The target was the sulfurtransferase complex subunit TusB from Alteromonas.

Target sequence: MLINITQAKLDTRQKTLITAALLHNATTSIVFSGDGAYAHVVEQAFLAECVSKSNAESVLHVHVIKEDATARGVTLSQAVNPLDYQGFAALTSTFNQMVTF

Starting nanobody, numbered sequentially along the chain: EVQLAESGGGLVEPGGSLRLSCAASGRTSGIIKTGWGRQAPGKQRELVATIDSDGSIYYVDSVKGRFTISRDNAKNTVYLQMNSLKPEDTAVYYCNAYYLEKPWTTEISWGQGTQVTVSS

A model of the two together, with the target as the first chain:
């Protein structure tokens, strides 16, 4: 399942949906795009929690759109996989489901 | 990334024993869980046994009491001791590692597989 995060923060409902995706999908990919570039810094504690809920039957990948981070002056964490927009388009073609927050 | 190499498969009579080995190499410090899956012809791959970094162990019911998973951390090697083998244990056995590639990226690697055949 692909989850595109475009908001600078996540609310409890959105965090619950992400946790449910981890429990029910073999691969959960999170992409921080647009204002979501801020969220990958703001939500570090939640991302650590997601890693702890990942397992061999449910792997987690976290990406940030590097153009969006650059445009906002956000330094990319070493913890994420940077993508360009072409890389994002390629990633979306590998998933049957995409959710945008 | 983590690379995995299995060994120890072969042909054995019903009631016999085999010991599988899985040597891990690469960035092994991030390994969270190691285990074994198997795939019989025409069937989906199924989980057989796992061992977590904290030592927690799981077995699928069909192998409980017959198979034992163990780990040698100094050698980055996981073993599957298979006793009281039955024809229904015939499969390709795959080692796997679930590991932290980056702080927010978890991955699973699978080995190439080793054939186990239990036949009269």

Nothing was measured at the bench; all structures and effects on binding were computed predictions.

Binding was modelled for K33D, in CDR1, and the substitution hurt it. Binder K33 had only grazed target A56, and the mutant could not be placed on the target with confidence. Reversing the charge may have been responsible, but so faint a contact did not explain the loss.

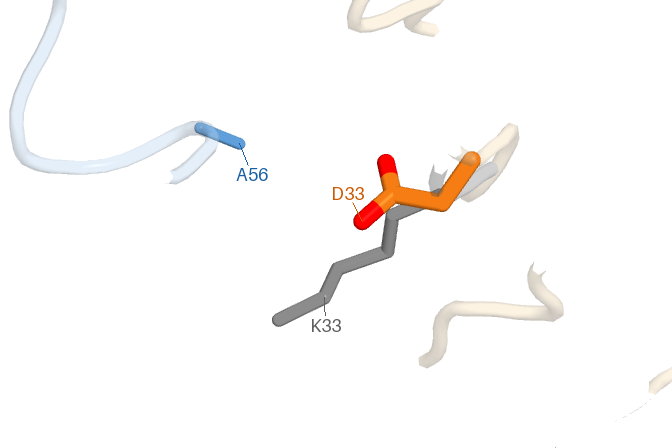
K33D beside target A56, with the old side chain in gray, the new one in orange and target residues in blue. Here and below, any dashes link polar atoms that lie close in one sampled model; the discussion ignores those that don't recur across predictions.

For I108P, in CDR3, the predicted verdict was a large loss. The isoleucine had rested against target A56 and V59, whereas the mutant had no reliable binding mode. Proline restricts the backbone and lacks an amide hydrogen, so it may have distorted this end of the loop.

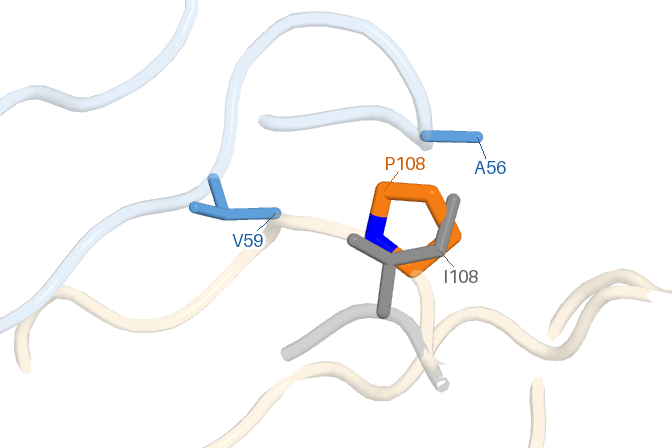
I108P laid onto the parent's pose, with target A56 and V59.

Against the target, I108A was predicted to perform far better than the parent sequence. Alanine kept the contact with target A56 and gave up V59. Binder K33 gained hydrogen bonds to the backbone of target S52 and S54, and binder N96 met target A56, although binder Y98 lost its hydrogen bonds to target S54 and N55. A smaller nonpolar side chain probably let this target loop settle differently against the nanobody. I108A was carried forward.

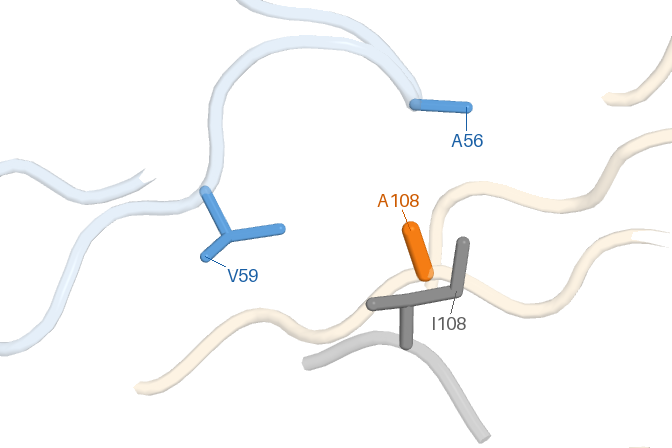
I108A with target A56 and V59.

The K33Y mutant was expected to associate far less readily than the parent sequence. Lysine now bonded to the backbone of target S52 and S54 and lay against N55; with tyrosine, no dependable complex emerged. A flexible amine suits exposed backbone carbonyls, and a rigid ring presumably could not replace it.

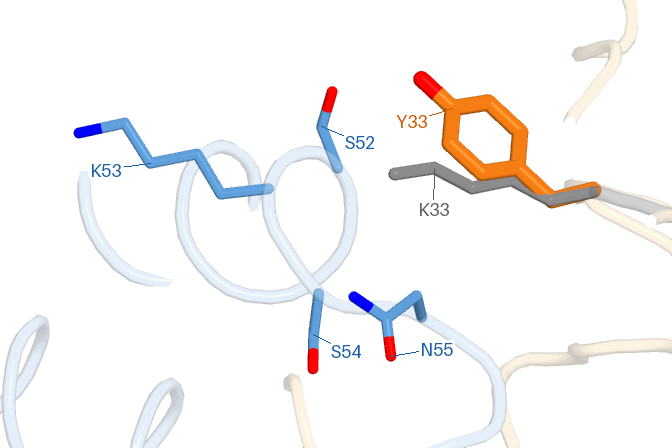
K33Y laid onto the parent's pose, with target S52, K53, S54 and N55.

With I32W, the binder was predicted to hold the target far more loosely. This CDR1 isoleucine had only brushed target V51, and the mutant's placement was uncertain. The large indole may not have fitted at the edge of the interface.

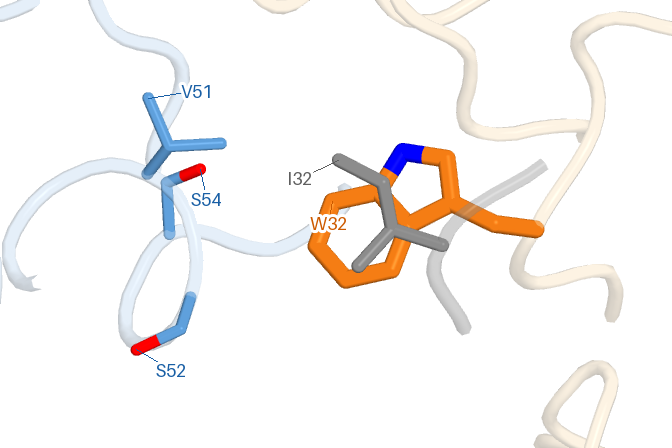
I32W with target V51, S52 and S54.

Modelling suggested that the binder gained affinity upon W104F, in CDR3. Tryptophan had contacted target L47, V51, V62, A79 and V80. Phenylalanine exchanged V51 and V80 for target Q44 and A48, and its backbone formed hydrogen bonds with that of target V62 and A79. The smaller ring seemed to fill this largely hydrophobic patch while letting the main chains pair. W104F joined I108A in the parent sequence.

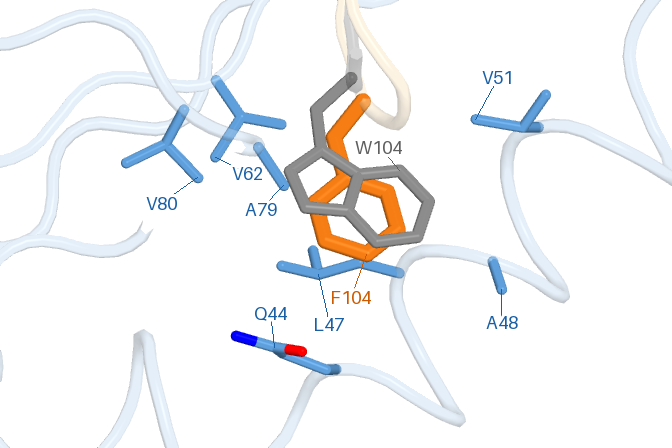
W104F with target Q44, L47, A48, V51, V62, A79 and V80.

Binding was computed for A97Y, which hurt it badly. Alanine had lain just within reach of target A56, while tyrosine made no consistent target contact. Among other shifts, binder R45 gained a salt bridge to target E57, but binder Y98 and K102 lost hydrogen bonds to target V51 and N81, respectively. The added bulk may have disturbed the base of CDR3.

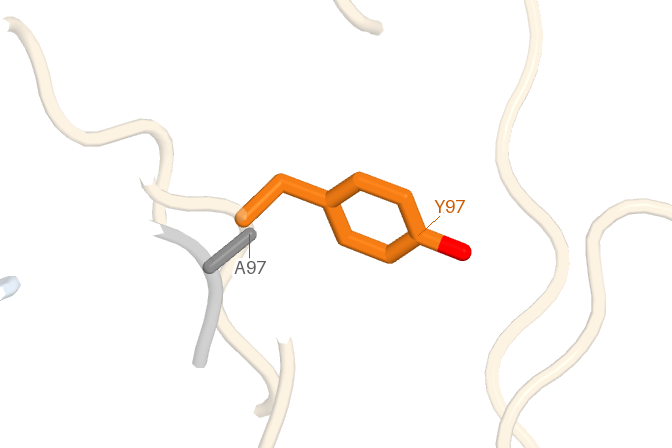
A97Y, with no target residue near enough to be drawn.

The predicted verdict on A108S was a large loss. Serine still touched target A56 and added a hydrogen bond to its backbone. However, binder K33 lost its bonds to target S52 and S54, and binder L47 left target N55. The hydroxyl apparently changed how this target loop sat, at a cost that new bonds from binder Y98 to target S54 did not repay.

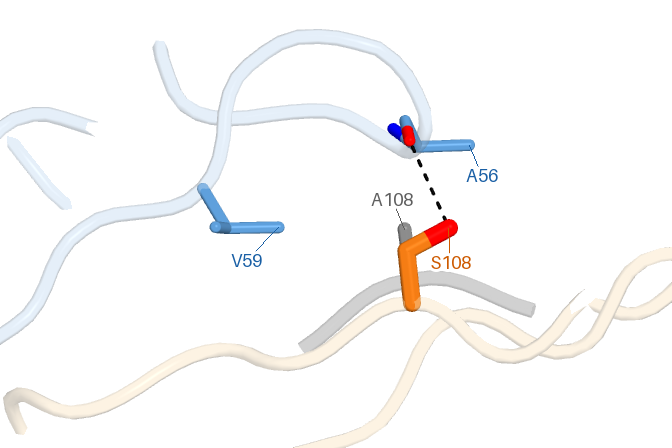
A108S with target A56 and V59.

In the model, Y98S performed on par with the parent sequence, which was kept. Tyrosine had bonded to the backbone of target V51 and covered S54, N55, A56 and V59, of which serine reached only N55. Either the ring contributed less than its contacts implied, or new packing elsewhere, including binder T105 and E107 against target H61, compensated.

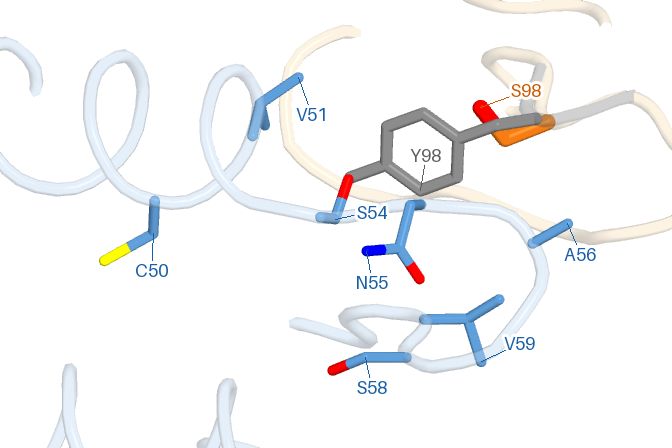
Y98S with target V51, S54, N55, A56 and V59.

T106L was predicted to associate with the target much less readily than the parent sequence. Threonine had touched target V51, paired its backbone with target L60, and made further hydrogen bonds to the L60 backbone and to H61. The mutant gave no trustworthy arrangement. Leucine is larger and lacks a hydroxyl, so it probably disrupted this close fit along the target strand.

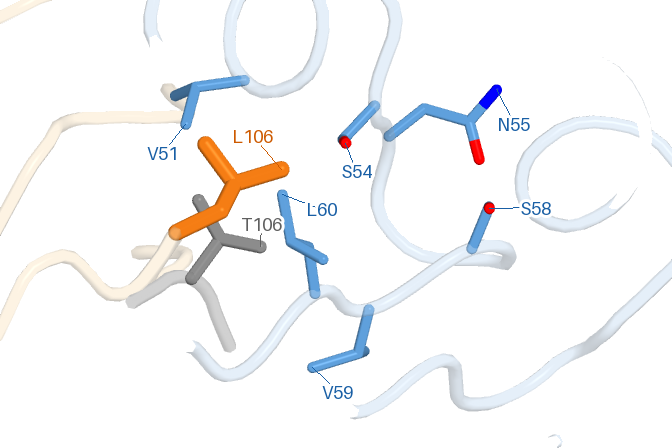
T106L with target V51, V59 and L60.

With P103W, the binder was expected to bind about as before, and the substitution was not kept. Proline had touched only target A79, while tryptophan also reached H40, Q44, S77 and V80. Binder F104, however, lost its packing and backbone bond with target A79, and binder T105 lost its bond to target N81, which may have cancelled the benefit.

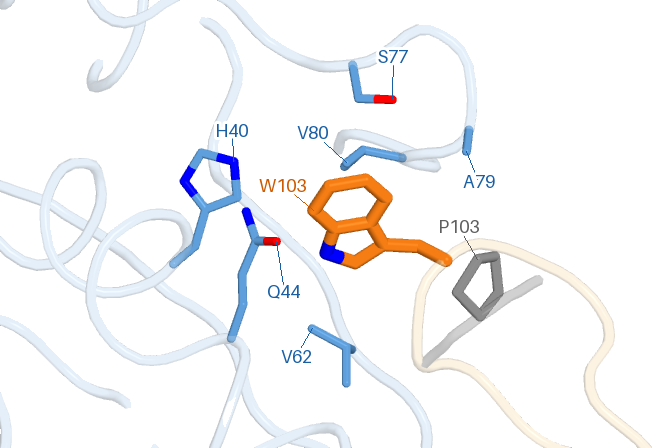
P103W with target H40, Q44, S77, A79 and V80.

Modelling suggested that the binder retained its affinity upon K102Y. Lysine's hydrogen bonds to target N81 and the V80 backbone gave way to ring packing against target A79, V80 and N81, while binder T105 shifted from target N81 to H61 and V62. The trade appeared to be even, and the parent sequence kept lysine.

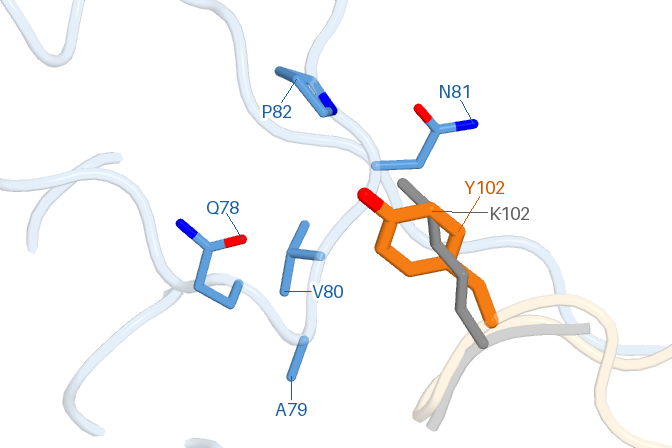
K102Y with target A79, V80 and N81.

Binding was modelled for T105H, which helped it. Histidine preserved threonine's hydrogen bond to target N81 and added packing against target H61 and N81. Binder K102 lost its own bond to N81 but met target A79, and binder F104 reached target V80. The imidazole likely suited the site by offering both a compact flat face and a polar group. The parent sequence became W104F/T105H/I108A.

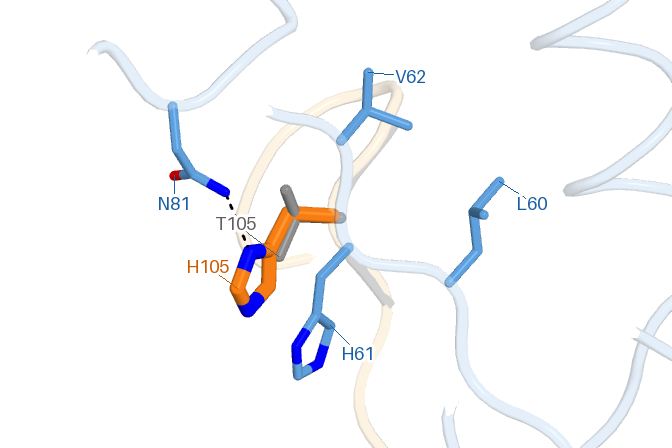
T105H with target L60, H61, V62 and N81.

For H105Y, the computed verdict was a large loss. Histidine's contacts with target H61 and N81 disappeared, and tyrosine merely skimmed target A79. The longer side chain probably could not fit the same space and still form the hydrogen bond.

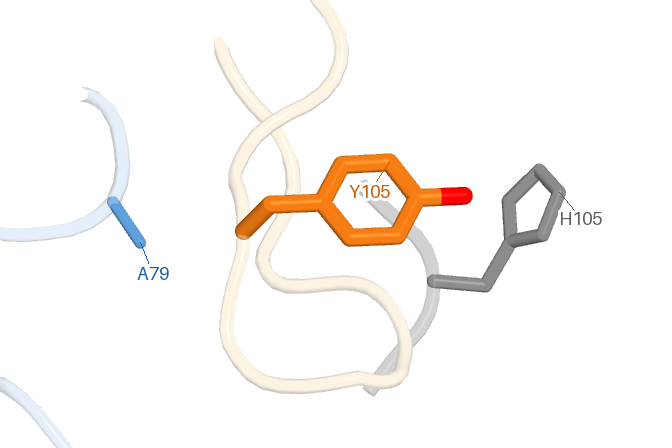
H105Y with target A79, the parent binder laid onto the mutant's pose.

Y98D was predicted to perform worse than the parent sequence. Aspartate bonded to target S54 and touched N55, but gave up V51, A56 and V59. Binder H105 and T106 also lost packing against target N81 and V51, respectively. Since serine had been tolerated here, the charge was a likelier cause than the missing ring.

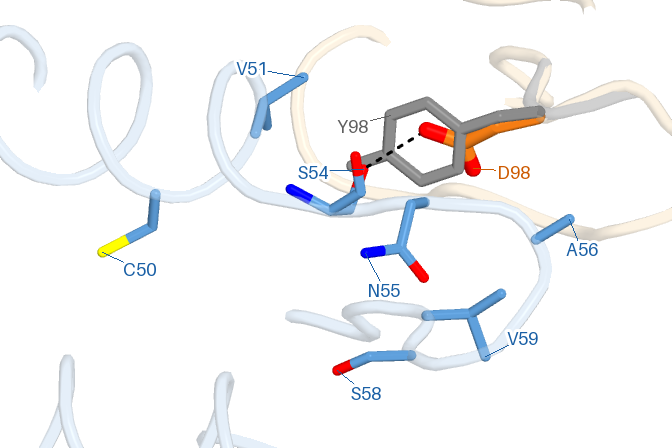
Y98D with target V51, S54, N55, A56 and V59.

The K102F mutant associated less readily than the parent sequence in the model. Phenylalanine lay against target A79, V80 and N81 without lysine's hydrogen bond to the V80 backbone, and binder H105 lost its hold on target N81. Tyrosine had been neutral while binder position 105 was still threonine, so a ring here may have competed with the histidine, though the missing hydroxyl could also have mattered.

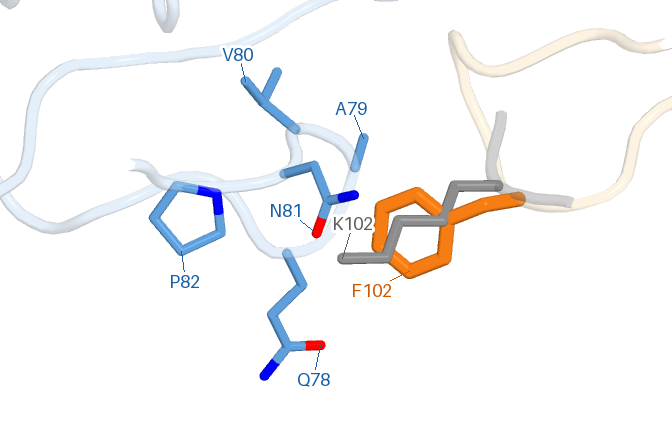
K102F with target A79, V80 and N81.

With P103Q, predicted binding stayed about the same, and proline was retained. Glutamine rested on target A79 just as proline had. Together with the tryptophan result, this suggested that the position depended little on its side chain.

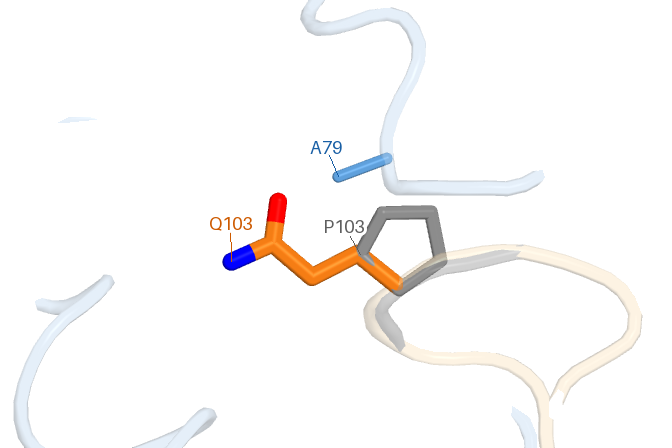
P103Q with target A79.

Modelling indicated that affinity was essentially unchanged upon I32M. Methionine turned a marginal contact with target V51 into proper packing, without evident benefit. Its flexible chain presumably fitted where tryptophan had not. The substitution was not carried forward.

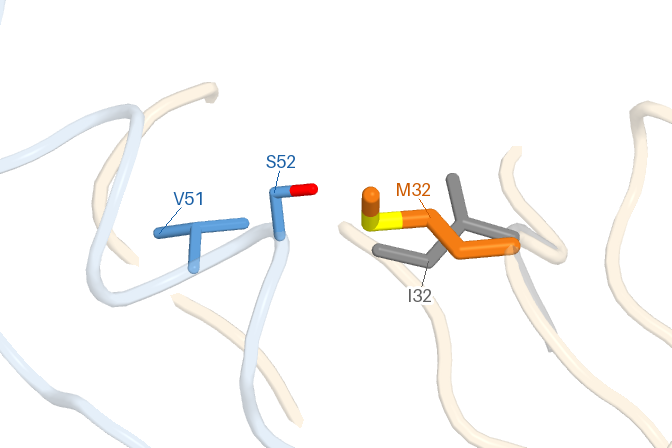
I32M with target V51 and S52.

Binding was computed for Y98R, which hurt it severely. Arginine kept the hydrogen bond to the target V51 backbone and added one to S54, but no longer covered A56 or V59. As with A108S, binder K33 lost its bonds to target S52 and S54, and binder L47 left target N55. A second positive charge near this loop may have displaced the lysine.

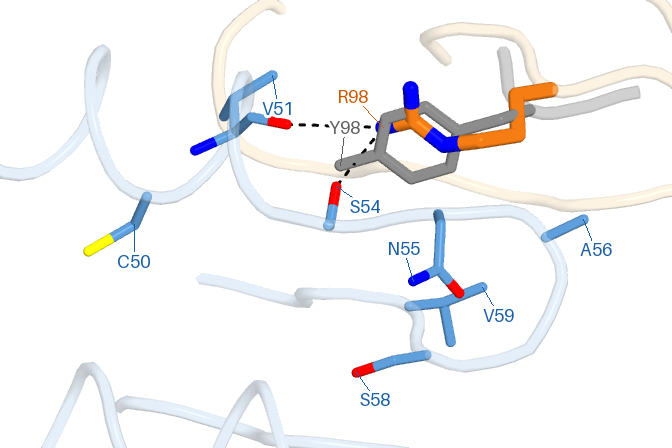
Y98R with target V51, S54, N55, A56 and V59.

The best design was W104F/T105H/I108A, which had a confidently modelled interface and was predicted to bind far better than the starting nanobody.

Final sequence: EVQLAESGGGLVEPGGSLRLSCAASGRTSGIIKTGWGRQAPGKQRELVATIDSDGSIYYVDSVKGRFTISRDNAKNTVYLQMNSLKPEDTAVYYCNAYYLEKPFHTEASWGQGTQVTVSS

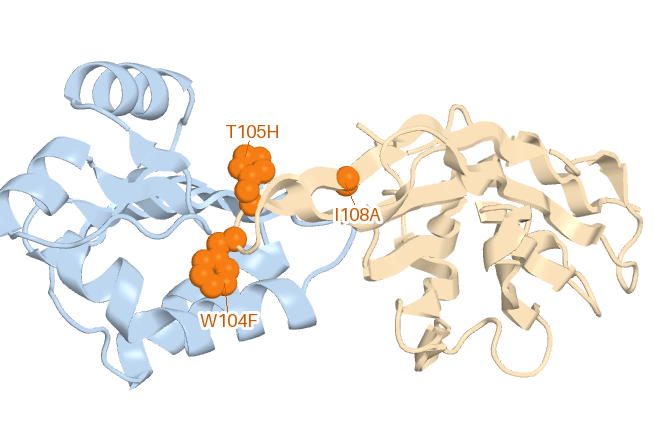
The final complex, with the target in pale blue, the binder in pale orange and the W104F/T105H/I108A side chains as orange spheres.

Overall, the predictions favored a binder whose CDR3 fitted closely along the target strand from L60 to V62. On the binder, this meant phenylalanine at 104 for the hydrophobic patch around target L47, V62 and A79, histidine at 105 for target H61 and N81, and threonine at 106 to bond with the target L60 backbone. Against the target stretch from S52 to A56, they favored a small, nonpolar alanine at binder position 108 and a lysine at 33 to reach the backbone. Binder position 103 tolerated both replacements tried, 98 accepted serine and 32 accepted methionine, all without predicted gain.

The binder changes to avoid, according to the model, were large rings at 32, 33 and 97, aspartate at 33, either charge at 98, tyrosine at 105, leucine at 106, proline or serine at 108, and phenylalanine at 102 alongside H105. New contacts at one position often brought no predicted benefit when other binder residues lost their hydrogen bonds to the target.